# Reading a nanobody interface on a CDI immunity protein

The surface this nanobody covers combines a helix, a glycine-containing loop and a stretch rich in acidic side chains. It belongs to the target, a CDI immunity protein domain-containing protein from Gammaproteobacteria. Nothing here is measured: every structure and outcome is a computed prediction.

Target sequence: MNERLFEDIDCKNDPLWIAKEFFNSINGPLFIRSITYLVNGIGYGDEYFSCDFPDELDEDEEYFDGVKFRYHDDELVMSKNNFREYIVKACEKFKDLNPDRVREIDKILSDL

Starting nanobody: QVQLQESGGGLVQPGGSLTLSCAASGYTDFLRYMGWFRQAPGKENEGVAAIRRSGGITTYADSVKGRFTISRDNAKDTVYLRMNSLKPEDTAIYYCASLAFPSLDPEDYLYWGQGTQVTVSS

Co-folded model of the target and the binder:
Amino acid sequence: MNERLFEDIDCKNDPLWIAKEFFNSINGPLFIRSITYLVNGIGYGDEYFSCDFPDELDEDEEYFDGVKFRYHDDELVMSKNNFREYIVKACEKFKDLNPDRVREIDKILSDL
Amino acid sequence: QVQLQESGGGLVQPGGSLTLSCAASGYTDFLRYMGWFRQAPGKENEGVAAIRRSGGITTYADSVKGRFTISRDNAKDTVYLRMNSLKPEDTAIYYCASLAFPSLDPEDYLYWGQGTQVTVSS
């Protein structure tokens, strides 16, 4: 999959670069299923990327206010408003690339 | 670089109980979701149970619901599967898995161990 949801990412100057890379990493056959979990506050996690929500924290974990993205050792806590904006941006780009999936995406976004 | 090691398998009578353990080692900070799947002879892999790090959300296959309990000790990076009321059809190799989402779908399995044999024989 060579098509990116977010282009021209500047990891030195863009404070949101980690979140953009996260959405690019899930852009593939499982995008719709992944977005479905994320809009319902169920985080994603693998060895390289994660997207975490405060409601999923254990007692011994450090609290964060927003949505936390990780890329290897780098972290970003994005506000809930910014998360909503960027999940919509990712989904709108995905619909442009996958016009046969528009109805599925619109149904998911109605839960935001 | 995470390793998962299952233990606790064995031979048990129908109606008996057994508890499986899965110890995670290496880089474990990403282990938000863990679970178990099993493979019986001649059958495809079957997701058994999945759990969040917090332990609040669990998912079970219909075939084990009410008999099996998944639990997690995050301080030890260990997941347990307590199996009660065991039946011959529970005979399988049980694999511990790390999961991208808390589901029983094989698409979400990231890493898994070597497995531990559970045999339920009359």
């Amino acid at each position: 999959m060579n098509e990116r949801l977010f282009e021209d990412i500047d990891c030195k100057n863009d404070p949101l670069w980690i979140a953009k890379e996260f959405f690019n990493s899930i852009n593939g056959p499982l995008f719709i299923r992944s977005i479905t979990y994320l809009v319902n506050g169920i985080g994603y996690g693998d060895e390289y990327f994660s997207c975490d929500f405060p409601d999923e924290l254990d007692e011994d974990e450090e609290y964060f206010d927003g949505v936390k993205f990780r890329y290897h050792d780098d972290e970003l806590v994005m506000s809930k408003n910014n998360f909503r904006e960027y999940i919509v941006k990712a989904c709108e780009k995905f619909k442009d690339l996958n016009p046969d999936r528009v109805r599925e995406i619109d149904k998911i976004l109605s839960d935001l | 670089q995470v390793q998962l090691q299952e233990s606790g398998g064995g031979l048990v009578q129908p109606g008996g109980s057994l508890t499986l353990s899965c110890a995670a080692s290496g880089y474990t900070d990403f282990l938000r979701y863990m679970g178990w799947f099993r493979q019986a002879p001649g059958k495809e892999n079957e997701g058994v149970a999945a759990i969040r790090r917090s332990g609040g959300i669990t998912t079970y296959a219909d075939s084990v619901k009410g008999r099996f309990t998944i639990s997690r000790d995050n301080a030890k990076d260990t997941v347990y599967l307590r199996m009660n009321s065991l039946k011959p059809e529970d005979t399988a190799i049980y694999y511990c898995a790390s999961l991208a989402f808390p589901s029983l779908d094989p698409e979400d399995y990231l890493y898994w161990g070597q497995g531990t044999q559970v045999t339920v024989s009359s």

Numbering is sequential along each chain, not by an antibody scheme. Each step mutates the parent, the best design so far, and is compared with it.

## Step 1: leucine in place of Phe101

The binder's Phe101, in CDR3, packs against target Ser34, Tyr37, Gly43 and Tyr44. The leucine variant is predicted to be a far weaker binder than the parent. It has no reliable pose, perhaps because leucine cannot span helix and loop as a flat ring does.

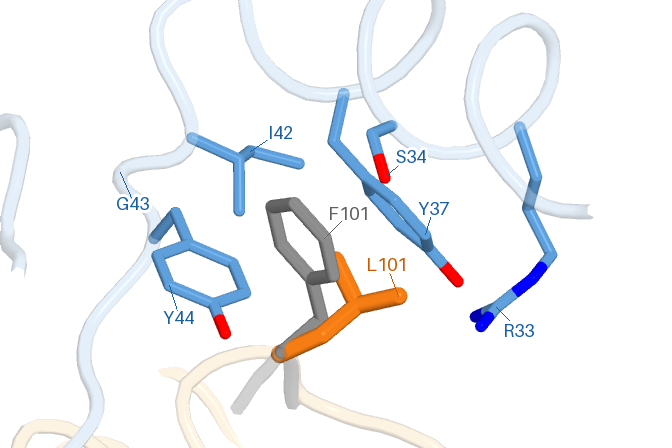
Leucine at binder position 101, overlaid on the parent's pose near target Tyr37 and Tyr44, with the old side chain gray, the new orange and target residues blue. Each close-up shows one of several predicted models, with close polar atoms joined by dashes; a bond that most other predictions lack is treated as absent in the text.

## Step 2: tyrosine in place of Arg53, tryptophan in place of Asp108

Both binder residues form salt bridges: Arg53 (CDR2) with target Asp58 and Glu61, and Asp108 (CDR3) with target Arg33. Predicted binding increases, and this variant becomes the parent. Tyr53 makes no lasting contact, while Trp108 lies against target Leu30 and Tyr37. Covering that nonpolar surface may help, but this step cannot apportion credit.

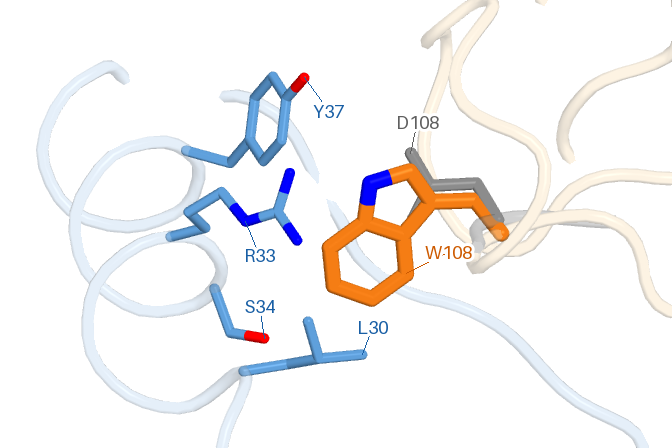
Tryptophan at binder position 108, with target Leu30, Arg33 and Tyr37.

## Step 3: leucine in place of Arg32

The binder's Arg32, in CDR1, pairs with target Asp52 and Glu56. Relative to the parent, predicted binding deteriorates sharply. No convincing pose emerges, plausibly because leucine leaves those acids without this positive partner.

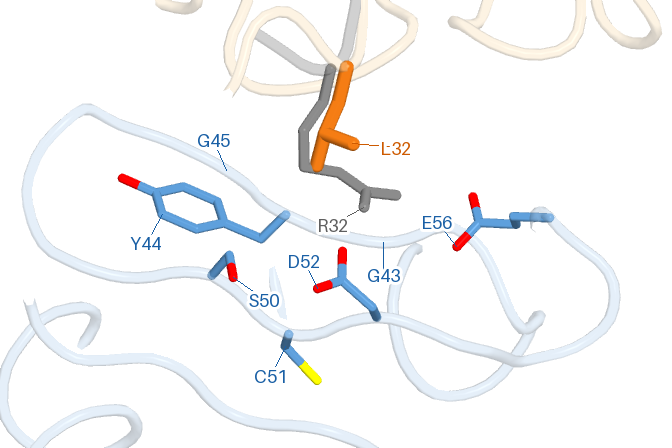
Leucine at binder position 32, overlaid on the parent's pose near target Asp52 and Glu56.

## Step 4: proline in place of Arg32

This mutation replaces the same binder arginine, partner to target Asp52 and Glu56. By the model's reckoning, the variant binds far more weakly. Its pose is also uncertain. Proline and leucine both lack arginine's charge and reach, the simplest shared explanation.

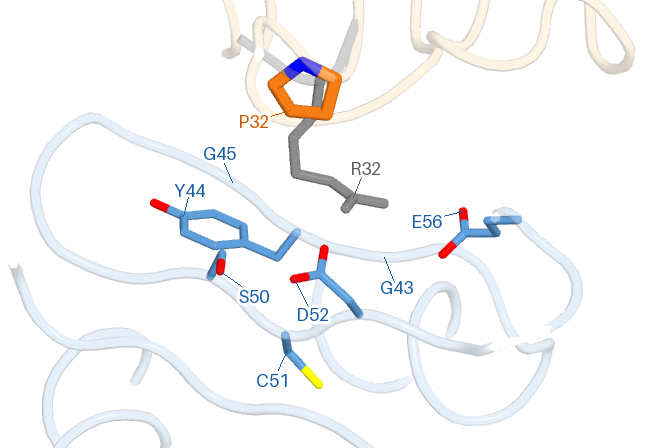
Proline at binder position 32, overlaid on the parent's pose near target Asp52 and Glu56.

## Step 5: proline in place of Phe30

The binder's Phe30, in CDR1, rests on target Asp46 and Glu47. The variant is predicted to be a stronger binder and becomes the parent. Pro30 has no persistent contact, but binder Arg52 gains a salt bridge to target Asp52. Like charges also approach: binder Asp29 nears target Asp73, and binder Arg32 nears target Arg70. Proline may favor a better-fitting loop shape, though the contacts do not settle this.

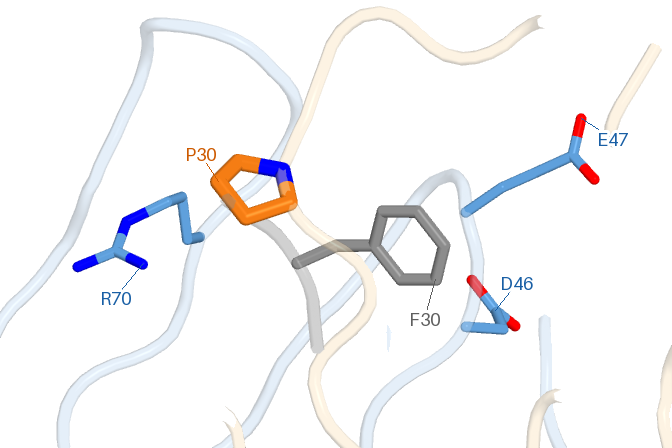
Proline at binder position 30, with target Asp46, Glu47 and Arg70.

## Step 6: asparagine in place of Tyr33, methionine in place of Phe101

The binder's Tyr33 (CDR1) packs on target Gly43 and Tyr44, hydrogen-bonding to the Gly43 backbone and Glu56. Binder Phe101 now also touches target Leu38 and Ile42. Predicted binding drops steeply, and no dependable pose remains. Losing either ring could be responsible.

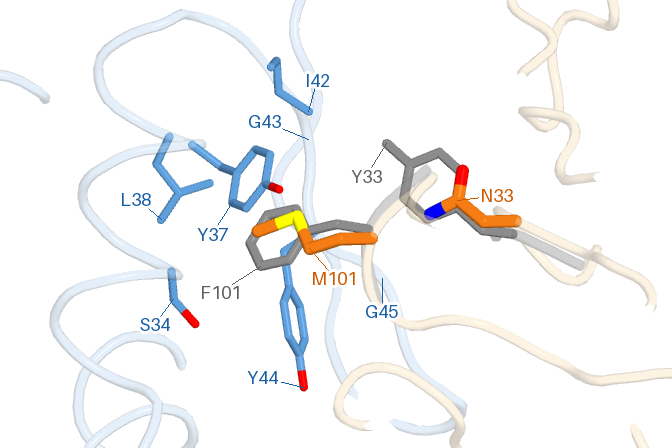
Asparagine at binder position 33 and methionine at 101, with target Tyr37, Gly43 and Tyr44.

## Step 7: tyrosine in place of Glu107

The binder's Glu107, in CDR3, packs on target Leu30 and Arg33 and forms a salt bridge with the latter. Compared with the parent, predicted binding worsens. Tyrosine keeps the packing but loses the salt bridge, suggesting that charge matters here.

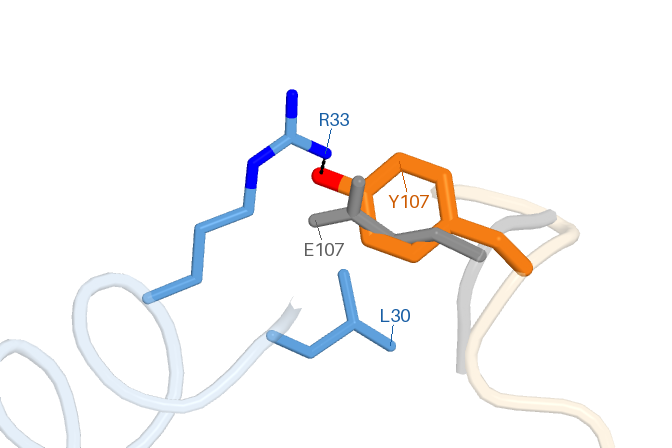
Tyrosine at binder position 107, with target Leu30 and Arg33.

## Step 8: phenylalanine in place of Pro30, aspartate in place of Trp108

Both mutations restore starting residues. The binder's Pro30 has no steady partner, while its Trp108 covers target Leu30, Arg33, Ser34 and Tyr37. The model rates this variant a much weaker binder. Both restored residues recover their original contacts, but binder Arg52 loses target Asp52, and binder Tyr33 loses target Tyr44. The cost may lie in these neighbors.

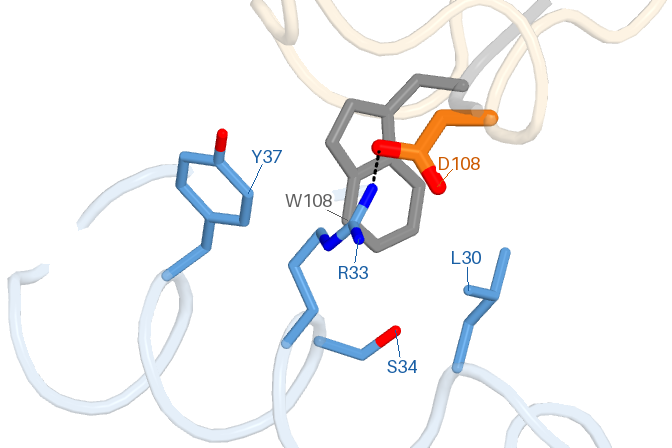
Aspartate at binder position 108 in the double mutant, with target Arg33 and Tyr37.

## Step 9: aspartate in place of Trp108

Only the binder's Trp108 changes, with its packing from target Leu30 to Tyr37. The variant is predicted to bind about as well as the parent, which keeps its tryptophan. Aspartate pairs with target Arg33 and hydrogen-bonds to Tyr37, so polar contacts apparently can substitute for broad packing. This points to Phe30, alone or with Asp108, as the cause of the loss in step 8.

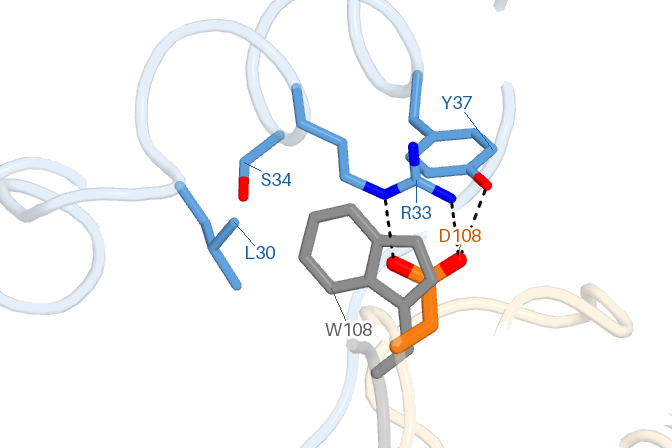
Aspartate alone at binder position 108, with target Arg33 and Tyr37.

## Step 10: methionine in place of Phe101, arginine in place of Pro102

In CDR3, the binder's Phe101 spans the target's helix and loop, and its Pro102 touches target Ile42. Predicted binding shows a large decrease. Arg102 gains a salt bridge to target Glu56, and Met101 still meets the helix and Tyr44, but neither packs on Ile42 or Gly43. The lost packing may outweigh the new charge pair.

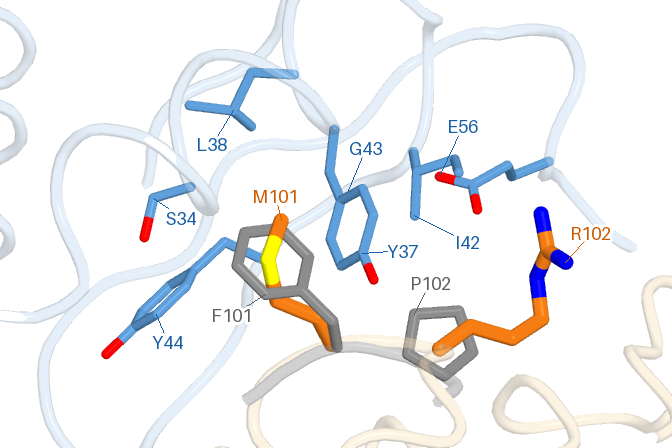
Methionine at binder position 101 and arginine at 102, with target Ile42, Tyr44 and Glu56.

## Step 11: histidine in place of Arg52, isoleucine in place of Pro102

The binder's Arg52 (CDR2) pairs with target Asp52 and Glu61 and hydrogen-bonds to the Glu56 backbone; its Pro102 rests on target Ile42. Against the parent, predicted binding declines severely, with no trustworthy pose. Short, mostly neutral histidine probably cannot bridge those acids, although losing proline's rigidity could also matter.

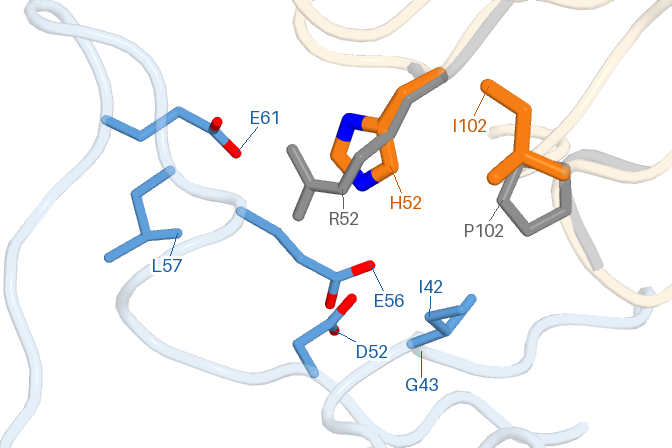
Histidine at binder position 52 and isoleucine at 102, overlaid on the parent's pose near target Ile42, Asp52 and Glu61.

## Step 12: tyrosine in place of both Asp29 and Leu31

In CDR1, the binder's Asp29 sits near the like-charged target Asp73, and its Leu31 has no regular contact. By the model's estimate, the variant is a weaker binder. Tyr29 packs on target Arg70 and His72 and hydrogen-bonds to Asp73, while Tyr31 grazes Glu47. However, the binder's Tyr33 and Arg52 lose the same contacts as in step 8, so gains at the edge may disturb the center.

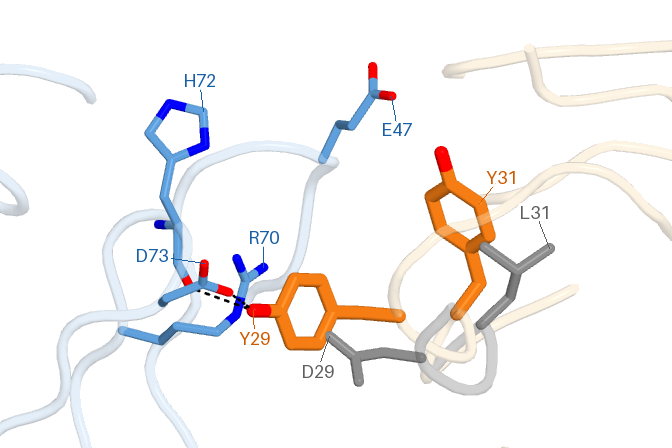
Tyrosines at binder positions 29 and 31 near target Glu47, His72 and Asp73, with the parent overlaid on the new pose.

## Step 13: asparagine in place of both Ser103 and Leu110

In CDR3, the binder's Ser103 hydrogen-bonds to target Tyr37, and its Leu110 packs on target Asp46. This variant is expected to bind far more weakly than the parent. Both contacts survive, and Asn110 adds a hydrogen bond to the target's Gly45 backbone. The local contacts do not explain the drop, though binder Tyr33 and Arg52 again lose target Tyr44 and Asp52, respectively.

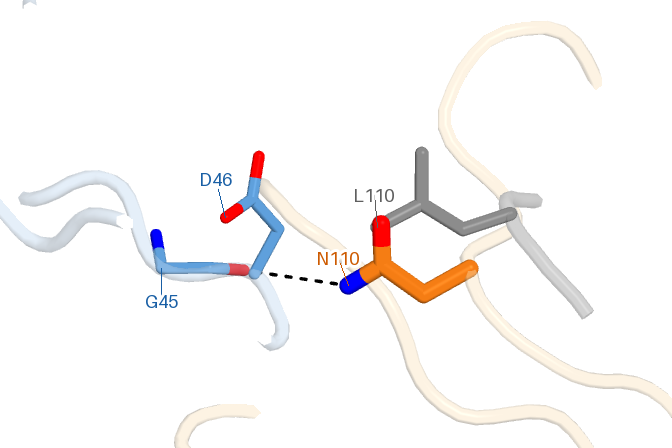
Asparagine at binder position 110, with target Gly45 and Asp46.

## Step 14: isoleucine in place of Phe101

The binder's Phe101 touches target Ser34, Tyr37, Leu38, Ile42, Gly43 and Tyr44. The predicted change in binding is a large decrease. Isoleucine reaches only the tyrosines. As with leucine, being hydrophobic seems insufficient without the ring's shape.

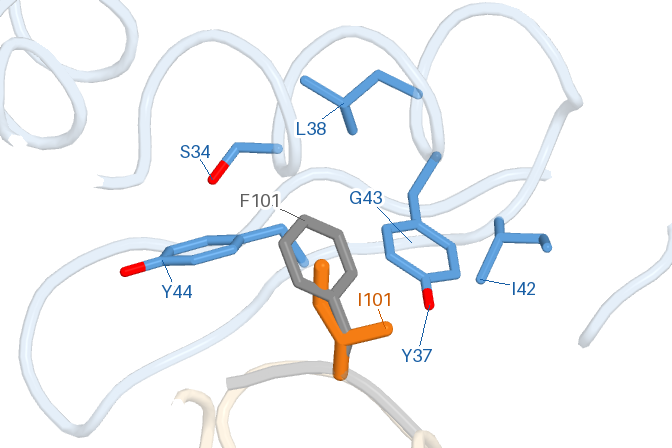
Isoleucine at binder position 101, with target Tyr37, Leu38 and Tyr44.

## Step 15: arginine in place of Asp29, aspartate in place of Trp108

The binder's Asp29 lies near target Asp73, and its Trp108 covers target Leu30 and the adjoining helix. Relative to the parent, modelled binding deteriorates greatly. Asp108 behaves much as in step 9. Arg29 pairs with target Asp73 but approaches the positive Arg70, and binder Tyr33, Phe101 and Tyr111 all lose contacts. Since Asp108 alone changes little, Arg29 or the combination is the likely cause.

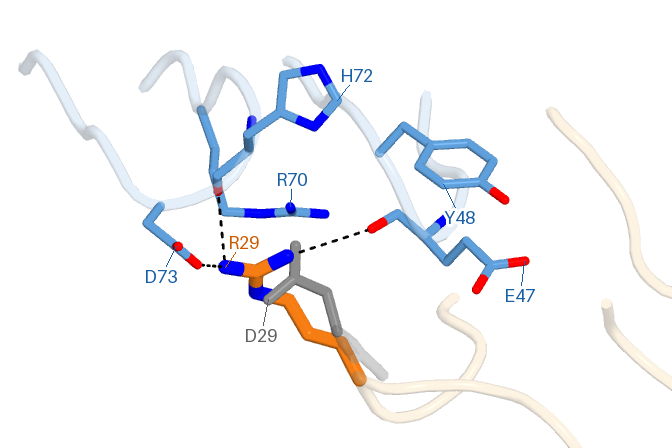
Arginine at binder position 29, with target Arg70, His72 and Asp73.

## Step 16: proline in place of Leu99

The binder's Leu99, in CDR3, only brushes target Gly45. By the model's reckoning, the variant is a weaker binder. Proline brushes the same residue, while binder Glu107 loses its packing on target Arg33. An altered CDR3 shape is a possible cause.

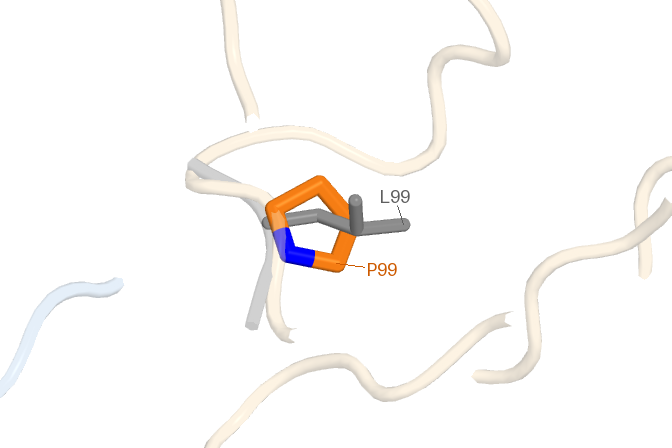
Proline at binder position 99, with no target residue near enough to draw.

## What this target wants from a binder

The best design comes from step 5, carrying Pro30, Tyr53 and Trp108. It has a confidently modelled interface and is predicted to bind far better than the start.

Final nanobody: QVQLQESGGGLVQPGGSLTLSCAASGYTDPLRYMGWFRQAPGKENEGVAAIRYSGGITTYADSVKGRFTISRDNAKDTVYLRMNSLKPEDTAIYYCASLAFPSLDPEWYLYWGQGTQVTVSS

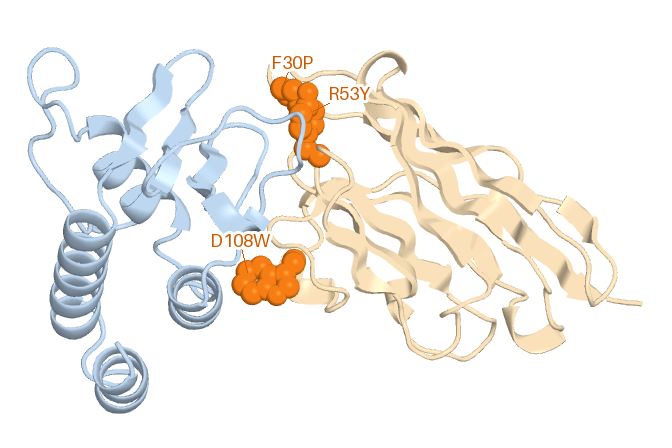
The final complex, with the target pale blue, the binder pale orange and the mutated side chains as orange spheres.

The predictions favor phenylalanine at binder position 101, between target Tyr37 and Tyr44, and arginine at 32, facing target Asp52. Binder Tyr33, Arg52 and Pro102 also look worth keeping, although they are only changed in pairs of mutations. Beside them, binder Ala100 hydrogen-bonds backbone to backbone with target Gly45.

Near target Arg33, the predictions prefer glutamate to tyrosine at binder position 107, while 108 accepts tryptophan or aspartate. Proline is favored over phenylalanine at binder position 30, yet disfavored at 99. Tyr53's own contribution is unresolved.

Above all, the predictions argue against aliphatic replacements at binder position 101, removing the charge at 32, and adding peripheral contacts at the expense of central ones.